The target is Ppa, a bacterial inorganic pyrophosphatase: MITTSLEKIGNKEIAAYERPKNLRATSVPFTGSPRNHPIDTEKIQLVTDAFSRLAAYYEFRADDIAFIEELASLVDPEGEVAPMVRVWVKRSSIGLRAFPFLVDEPKMSDQES

The starting design is a helical minibinder of 81 residues: SEEERVRARILAALEAIARRVIDRILRLRRESRDPERWDRKLRGFQVFLESVKKLLSQAETAGEAEAVGAVLLGQVAARLQ

A model of the two together, with the target as the first chain:
């Protein structure tokens, strides 16, 4: 159900209860639309622009996630719904930030120096 | 609070960009042979805008409002093109 609340992302549950106190002291929040990792089931991807085919994304290990809470979904102009979550990642964890770029023409600089 | 100031600034920017998108849709509707298509686009954009505002309202700190707001402003501004 597109409007149904998410229950989990991969093997990580989305909490149905209030967030623990002092979570901000031990974790950092990230907001985005969750995706299962295409290869590694122990990782979760968080897309920053839910409706972009080539969106930047964060990637975290599920074990580094302390808490996940559901946020209001985004609805694009065509009616497509993207679920949104706030993921609390333990401080000192290693995450990946991925940014798309155009392969072919160097738009930001000349090919010649 | 700082959070409230940041959210208000982002909402103001969002409203300004959204107004430009709506004005563009209305202009294209005026020139179109299919004005109902543009009416559907306008309704869809308004629903989208409501969902963006609701998500922004869930931000709990200035930093969170800034991060969420930047993504949402980018999504709304893309519709201007």
């Amino acid at each position: 159900m597109i409007t149904t609340s998410l229950e989990k992302i991969g093997n990580k549950e989305i909490a149905a209860y209030e967030r623990p106190k002092n979570l901000r002291a031990t974790s950092v929040p990230f907001t985005g639309s969750p995706r299962n990792h295409p290869i590694d089931t122990e990782k979760i991807q968080l897309v920053t622009d839910a409706f972009s085919r080539l969106a930047a994304y964060y990637e975290f290990r599920a074990d580094d996630i302390a808490f996940i809470e559901e946020l209001a979904s985004l609805v694009d102009p065509e009616g497509e719904v993207a679920p949104m979550v706030r993921v609390w990642v333990k401080r000192s964890s290693i995450g990946l930030r991925a940014f798309p770029f155009l392969v072919d023409e160097p738009k930001m600089s000349d090919q010649e120096s | 609070s700082e959070e409230e100031r940041v959210r208000a600034r982002i909402l103001a920017a969002l409203e300004a960009i959204a107004r430009r998108v709506i004005d563009r849709i209305l202009r294209l509707r005026r020139e179109s042979r299919d004005p109902e298509r543009w009416d559907r686009k306008l309704r869809g954009f308004q629903v989208f805008l409501e969902s963006v505002k609701k998500l922004l309202s869930q931000a709990e700190t200035a930093g969170e409002a800034e991060a969420v707001g930047a993504v949402l402003l980018g999504q709304v501004a893309a519709r201007l093109q």

The binder's second helix lies along the target's Leu71 to Pro77, a stretch offering hydrophobic side chains and exposed backbone, with Met84 alongside. The binder's following loop and third helix face a more polar area around the target's Arg19, Thr31, Asp49 and Arg86.

Every structure and outcome here is a computational prediction, and none comes from an assay. Each mutant is compared with the baseline, the best design up to that point.

## Methionine at 55

The binder's Leu55 packs against the target's Leu71, Leu74 and Met84. What happens with L55M, which keeps the position hydrophobic?

The mutant ranks far worse. Methionine retains the target's Leu71 and Met84 but loses Leu74, and the binder's Ser51 stops packing against Val75. Leucine's compact, branched shape probably suits this patch better than a long, flexible chain.

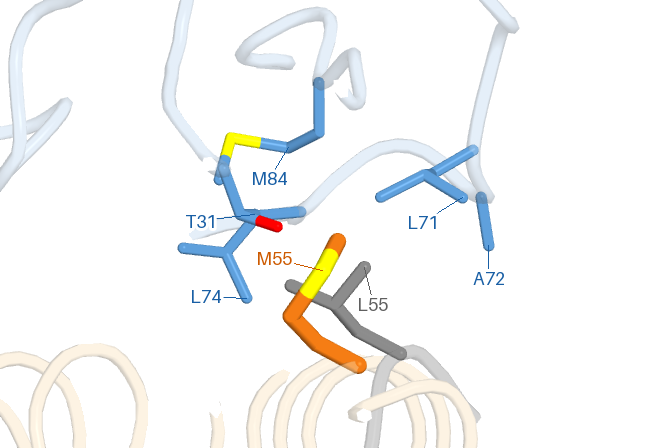
L55M, with the old side chain in gray, the new one in orange, and target residues including Leu71, Leu74 and Met84 in blue. Throughout, dashed lines are the polar contacts of just the one model drawn; a bond that most other predictions lack is treated as absent in the text.

## Glutamate at 54

The binder's Lys54 rests on the target's Ala72. How does reversing its charge with K54E play out?

The ranking hardly moves, so lysine stays. Glutamate keeps that contact and also reaches the target's Met1. Charge seems to matter little here.

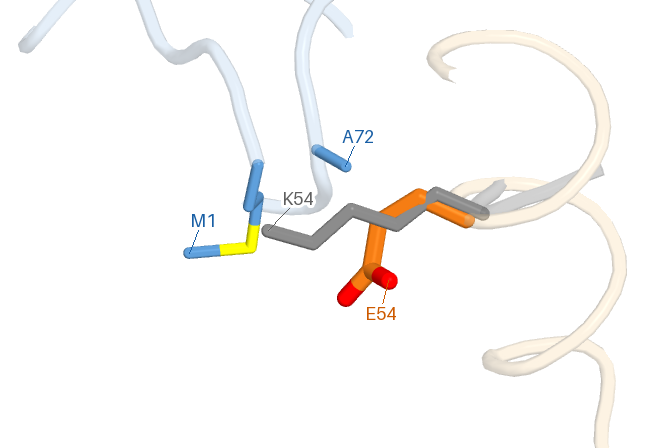
K54E beside the target's Met1 and Ala72.

## Glutamine at 79

Near the binder's C-terminus, Arg79 leans on the target's Pro77. What does the shorter, neutral side chain of R79Q do?

It ranks about the same and is not adopted. Glutamine only grazes the proline, suggesting that this peripheral contact contributes little.

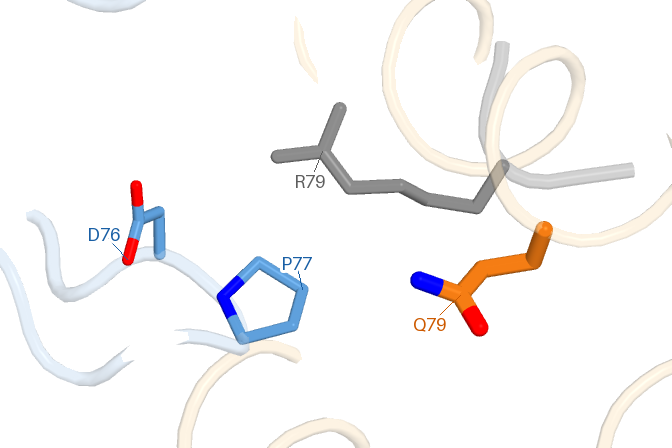
R79Q with the target's Asp76 and Pro77.

## Tyrosine at 51

The binder's Ser51 sits against the target's Leu74 and Val75 and hydrogen-bonds to the Val75 backbone. Can S51Y, a hydroxyl on a much larger frame, do that job?

This mutant ranks far worse, and its position on the target cannot be predicted reliably. Serine's short reach implies a close approach between the two proteins, which probably leaves no space for a ring.

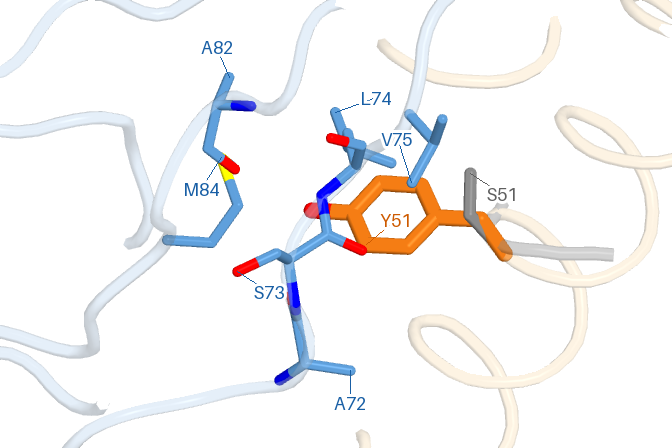
S51Y laid onto the earlier design's pose, near the target's Leu74, Val75 and Met84.

## Arginine at 54

K54R keeps the positive charge where the binder's lysine meets the target's Ala72. Does the broader head group matter?

The result is level with the baseline, which stands. Arginine touches the same alanine. Lysine, glutamate and arginine can all offer it a nonpolar stem, which may be all this spot needs.

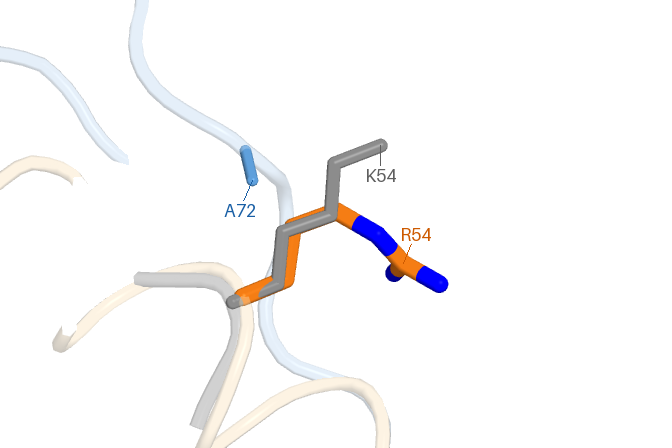
K54R next to the target's Ala72.

## Isoleucine at 68

Val68, in the binder's third helix, has no consistent contact with the target. What comes of adding one carbon with V68I?

The mutant ranks better and becomes the baseline. Isoleucine reaches the target's Thr31. The extra bulk may fill a gap at the interface, or help the binder's own helices pack.

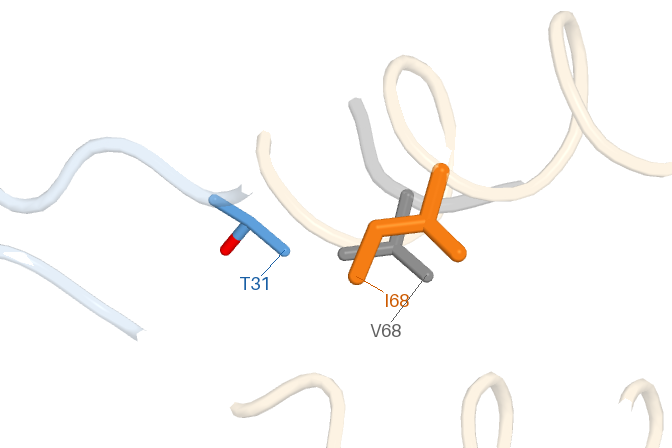
V68I with the target's Thr31.

## Arginine at 59

Ala59, in the binder's loop, just brushes the target's Arg86. How does A59R fare?

It ranks worse. The arginine packs and hydrogen-bonds with the target's Thr31, but brings its positive charge close to Arg86, while the binder's Leu55 slips off Leu74. Repulsion and disturbed packing plausibly outweigh the added contacts.

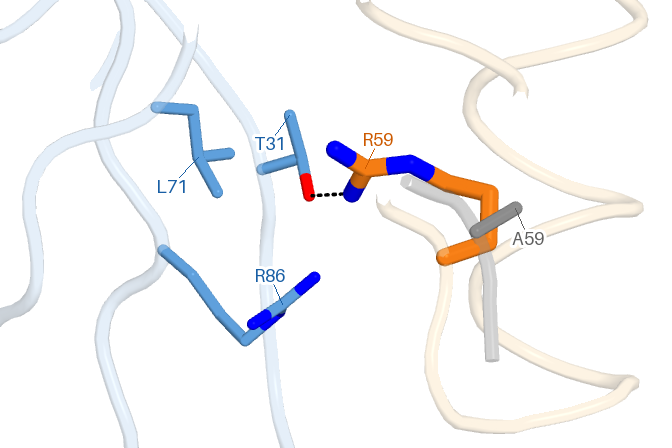
A59R among the target's Thr31, Leu71 and Arg86.

## Tyrosine at 44

Gly44, in the binder's second helix, makes only glancing contact with the target's Asp76 and Pro77. What if G44Y puts a ring there?

The ranking is far worse. Tyrosine does pack against the target's Pro77, so the contacts alone don't explain the drop. The helix may need to pass closer than a ring permits.

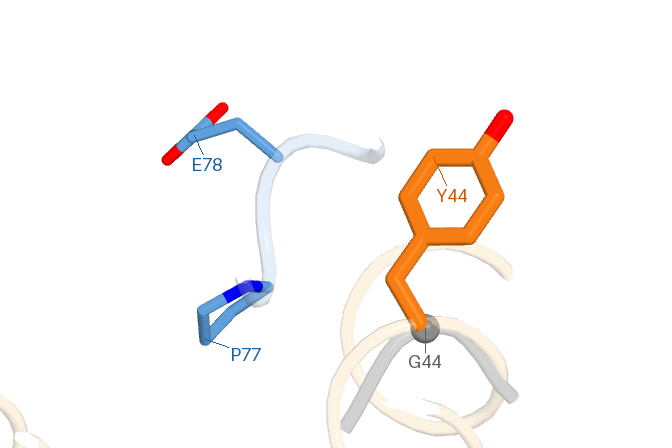
G44Y near the target's Pro77 and Glu78.

## Leucine at 71

The binder's Val71 packs against the target's Asp49. Does the longer side chain of V71L suit that spot?

This one ranks worse. Leucine still meets the target's Asp49, but the binder's Gln75 no longer packs against that aspartate. The larger residue may be crowding out its neighbor one helical turn away.

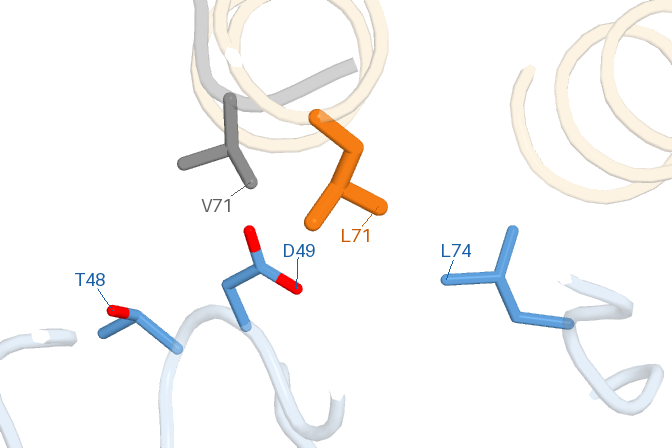
V71L with the target's Thr48, Asp49 and Leu74.

## Methionine at 55, beside Ile68

The baseline now carries Ile68, and its Leu55 still lies on the target's Leu71, Leu74 and Met84. How does L55M behave in this setting?

Again it ranks far worse. This time methionine keeps those partners and adds the target's Ala72, so lost contacts cannot be the explanation. The quality of leucine's fit is a likelier one.

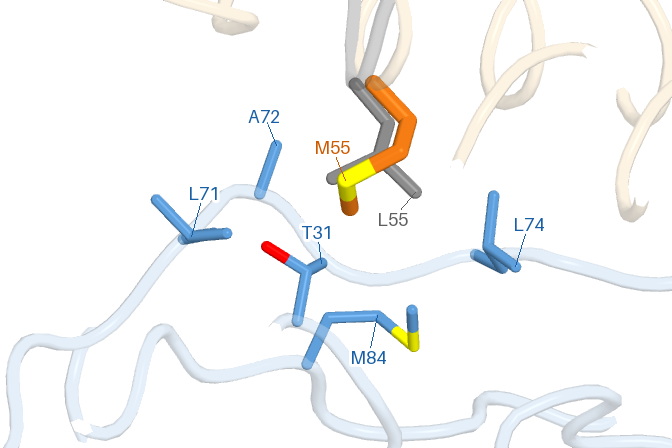
L55M facing the target's Leu71, Ala72, Leu74 and Met84.

## Glutamine at 67

Ala67, on the binder's third helix, makes no lasting contact with the target. What does the longer, polar side chain of A67Q bring?

It ranks better, and the baseline becomes V68I+A67Q. Glutamine hydrogen-bonds to the backbone of the target's Thr31 and packs against Thr48, apparently bridging a gap that alanine cannot.

Nearby contacts shift too. The binder's Glu64, Val71 and Gln75 settle against the target's Thr31, Leu74 and Pro77, respectively. Meanwhile the binder's Ile68 leaves Thr31, its Leu72 leaves Leu74, and its Gln75 gives up a hydrogen bond to Asp49. The benefit may reflect this whole resettling.

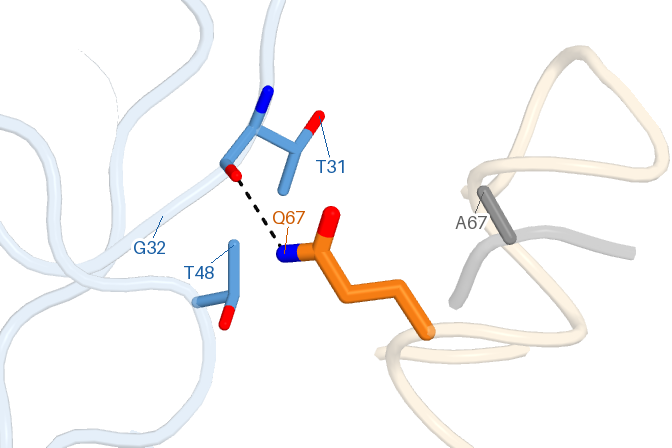
A67Q with the target's Thr31, Gly32 and Thr48.

## Histidine at 44

The binder's Gly44 skims the target's Asp76 and Pro77. How does G44H, with a smaller ring than tyrosine's, compare?

It also ranks far worse. Histidine lies against the target's Pro77, while the binder's Val71 loses its contact with Leu74. Even this ring may push the binder out of position.

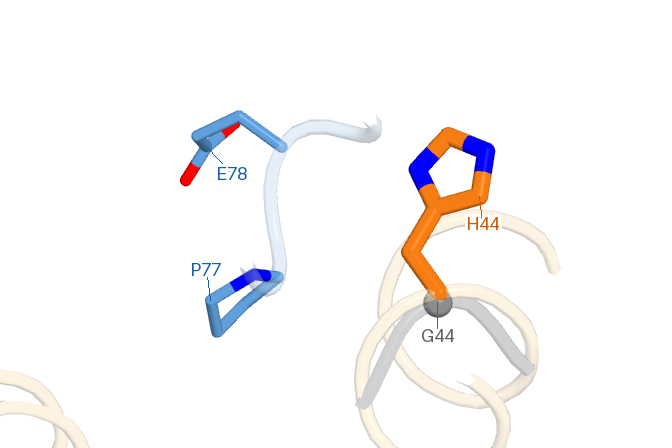
G44H near the target's Pro77 and Glu78.

## Tyrosine at 48

The binder's Phe48 covers the target's Val75, Asp76 and Pro77. What is the effect of adding a hydroxyl with F48Y?

The mutant ranks worse. The ring keeps its partners, but the third helix rearranges, with the binder's Gln67, Val71 and Gln75 coming off the target's Thr48, Leu74 and Pro77. The hydroxyl may be awkward to accommodate, and it gains no hydrogen bond to the target in return.

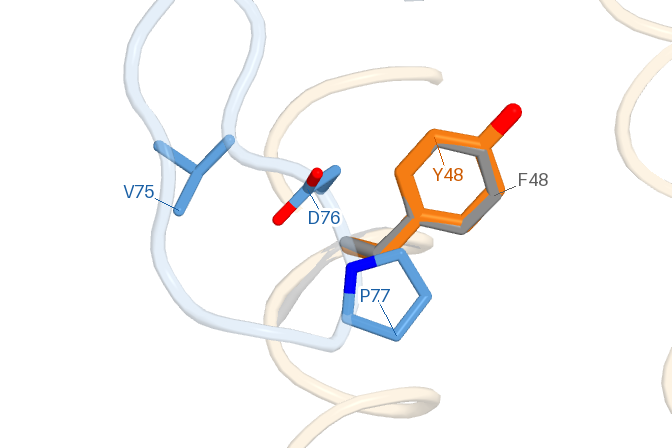
F48Y over the target's Val75, Asp76 and Pro77.

## Serine at 75

The binder's Gln75 packs against the target's Pro77. What follows when Q75S shortens it?

It ranks worse. Serine loses the proline and scarcely reaches the target's Asp49, and contacts reshuffle along the third helix. Glutamine's length probably helps keep that helix seated.

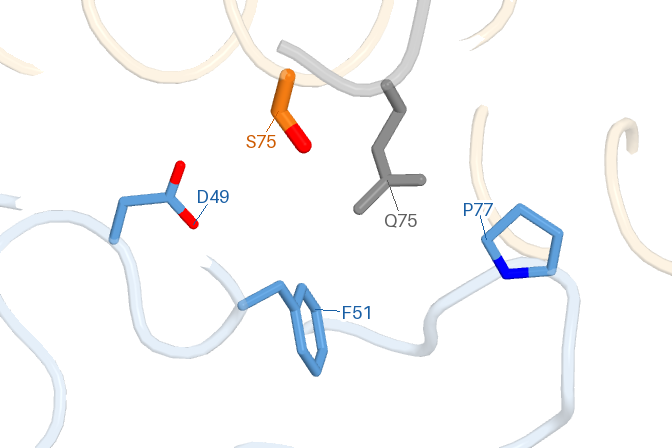
Q75S with the target's Asp49, Phe51 and Pro77.

## Glutamate at 44

G44E places a flexible, acidic side chain where the binder's glycine passes the target's Asp76 and Pro77. Does it behave differently from the rings?

It too ranks far worse. Glutamate hardly touches the target's Pro77, and the binder's Leu55 and Val71 both lose Leu74. Nearby acidic residues on the target may add repulsion, but lack of room best fits all three replacements.

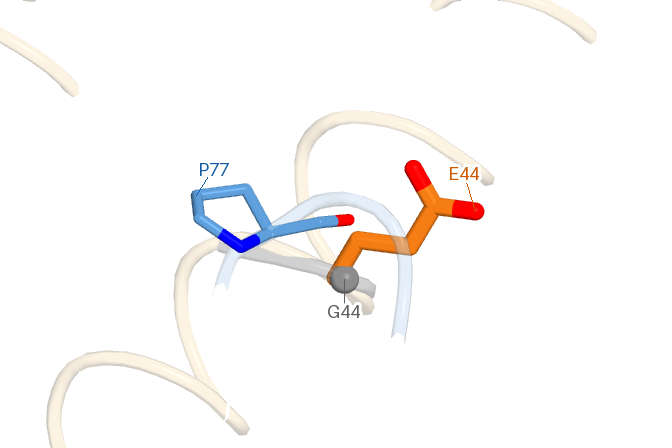
G44E beside the target's Pro77.

## Tyrosine at 64

The binder's Glu64 forms a salt bridge with the target's Arg86, and packs and hydrogen-bonds with Thr31. How does an aromatic side chain do in E64Y?

The mutant ranks far worse. Tyrosine still packs on the target's Thr31, but the salt bridge and hydrogen bond disappear, and the binder's Gln67 loses its hold on Thr31 and Thr48. Glutamate appears to anchor this polar network.

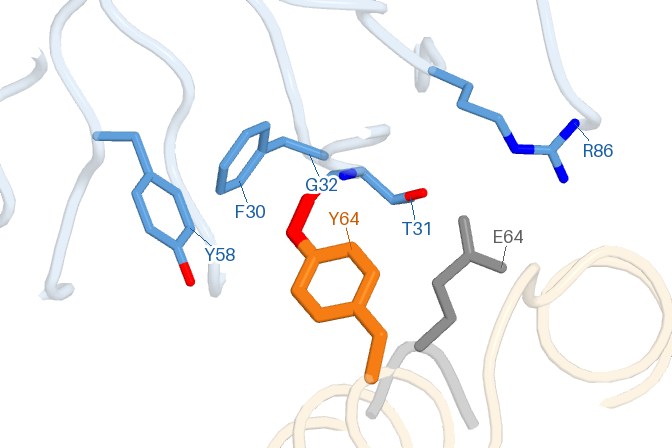
E64Y with target residues including Thr31, Tyr58 and Arg86.

## Leucine at 67

The binder's Gln67 hydrogen-bonds to the target's Thr31 backbone and packs against Thr48. What happens when Q67L makes it nonpolar?

The two rank about equally, and glutamine is kept. Leucine gives up the hydrogen bond but still meets the target's Thr48. Filling this space seems to count for more than the bond itself.

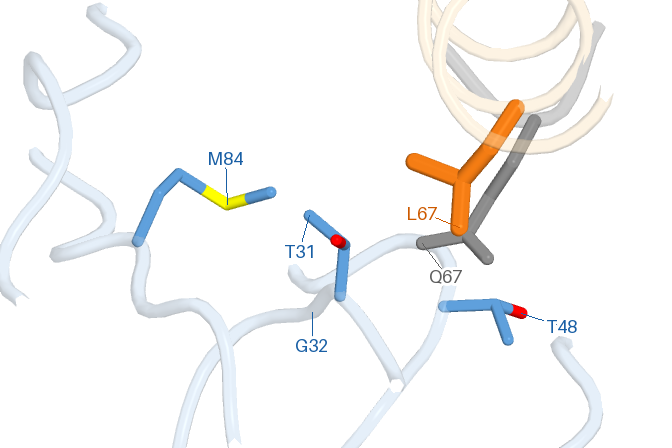
Q67L with the target's Thr31, Gly32, Thr48 and Met84.

## Lysine at 55

L55K introduces a charge where the binder's leucine meets the target's Leu71, Leu74 and Met84. How does the patch respond?

The mutant ranks far worse, and no dependable bound arrangement emerges. Burying a charge among hydrophobic residues is likely costly, and lysine, like methionine, lacks leucine's branched shape.

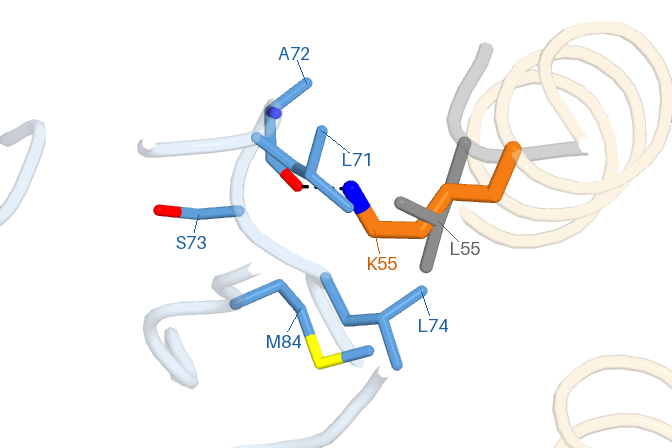
L55K near the target's Leu71, Leu74 and Met84.

## What this target wants

The best design is V68I+A67Q, which ranks far better than the start and has a confidently predicted interface: SEEERVRARILAALEAIARRVIDRILRLRRESRDPERWDRKLRGFQVFLESVKKLLSQAETAGEAEQIGAVLLGQVAARLQ

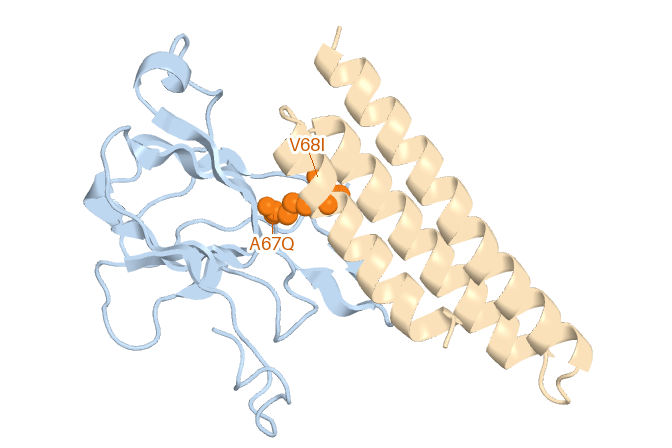
The final complex, with the target in pale blue, the binder in pale orange and the changed side chains as orange spheres.

The predictions favor a close fit between the binder's second helix and the target's Leu71 to Pro77. That means leucine at binder position 55 on the hydrophobic patch, phenylalanine at 48, a small serine at 51 bonding to the target's backbone, and glycine at 44.

On the third helix, they favor glutamate at 64 to pair with the target's Arg86, a medium-sized residue such as glutamine or leucine at 67 to reach Thr48, isoleucine at 68, valine at 71 and glutamine at 75. Binder positions 54 and 79 tolerate the changes tried.

The things to avoid are bulk at binder positions 44 and 51, long flexible chains at 55, losing the acid at 64, and a positive charge beside the target's Arg86. Added contacts, on their own, are a poor guide to predicted binding here.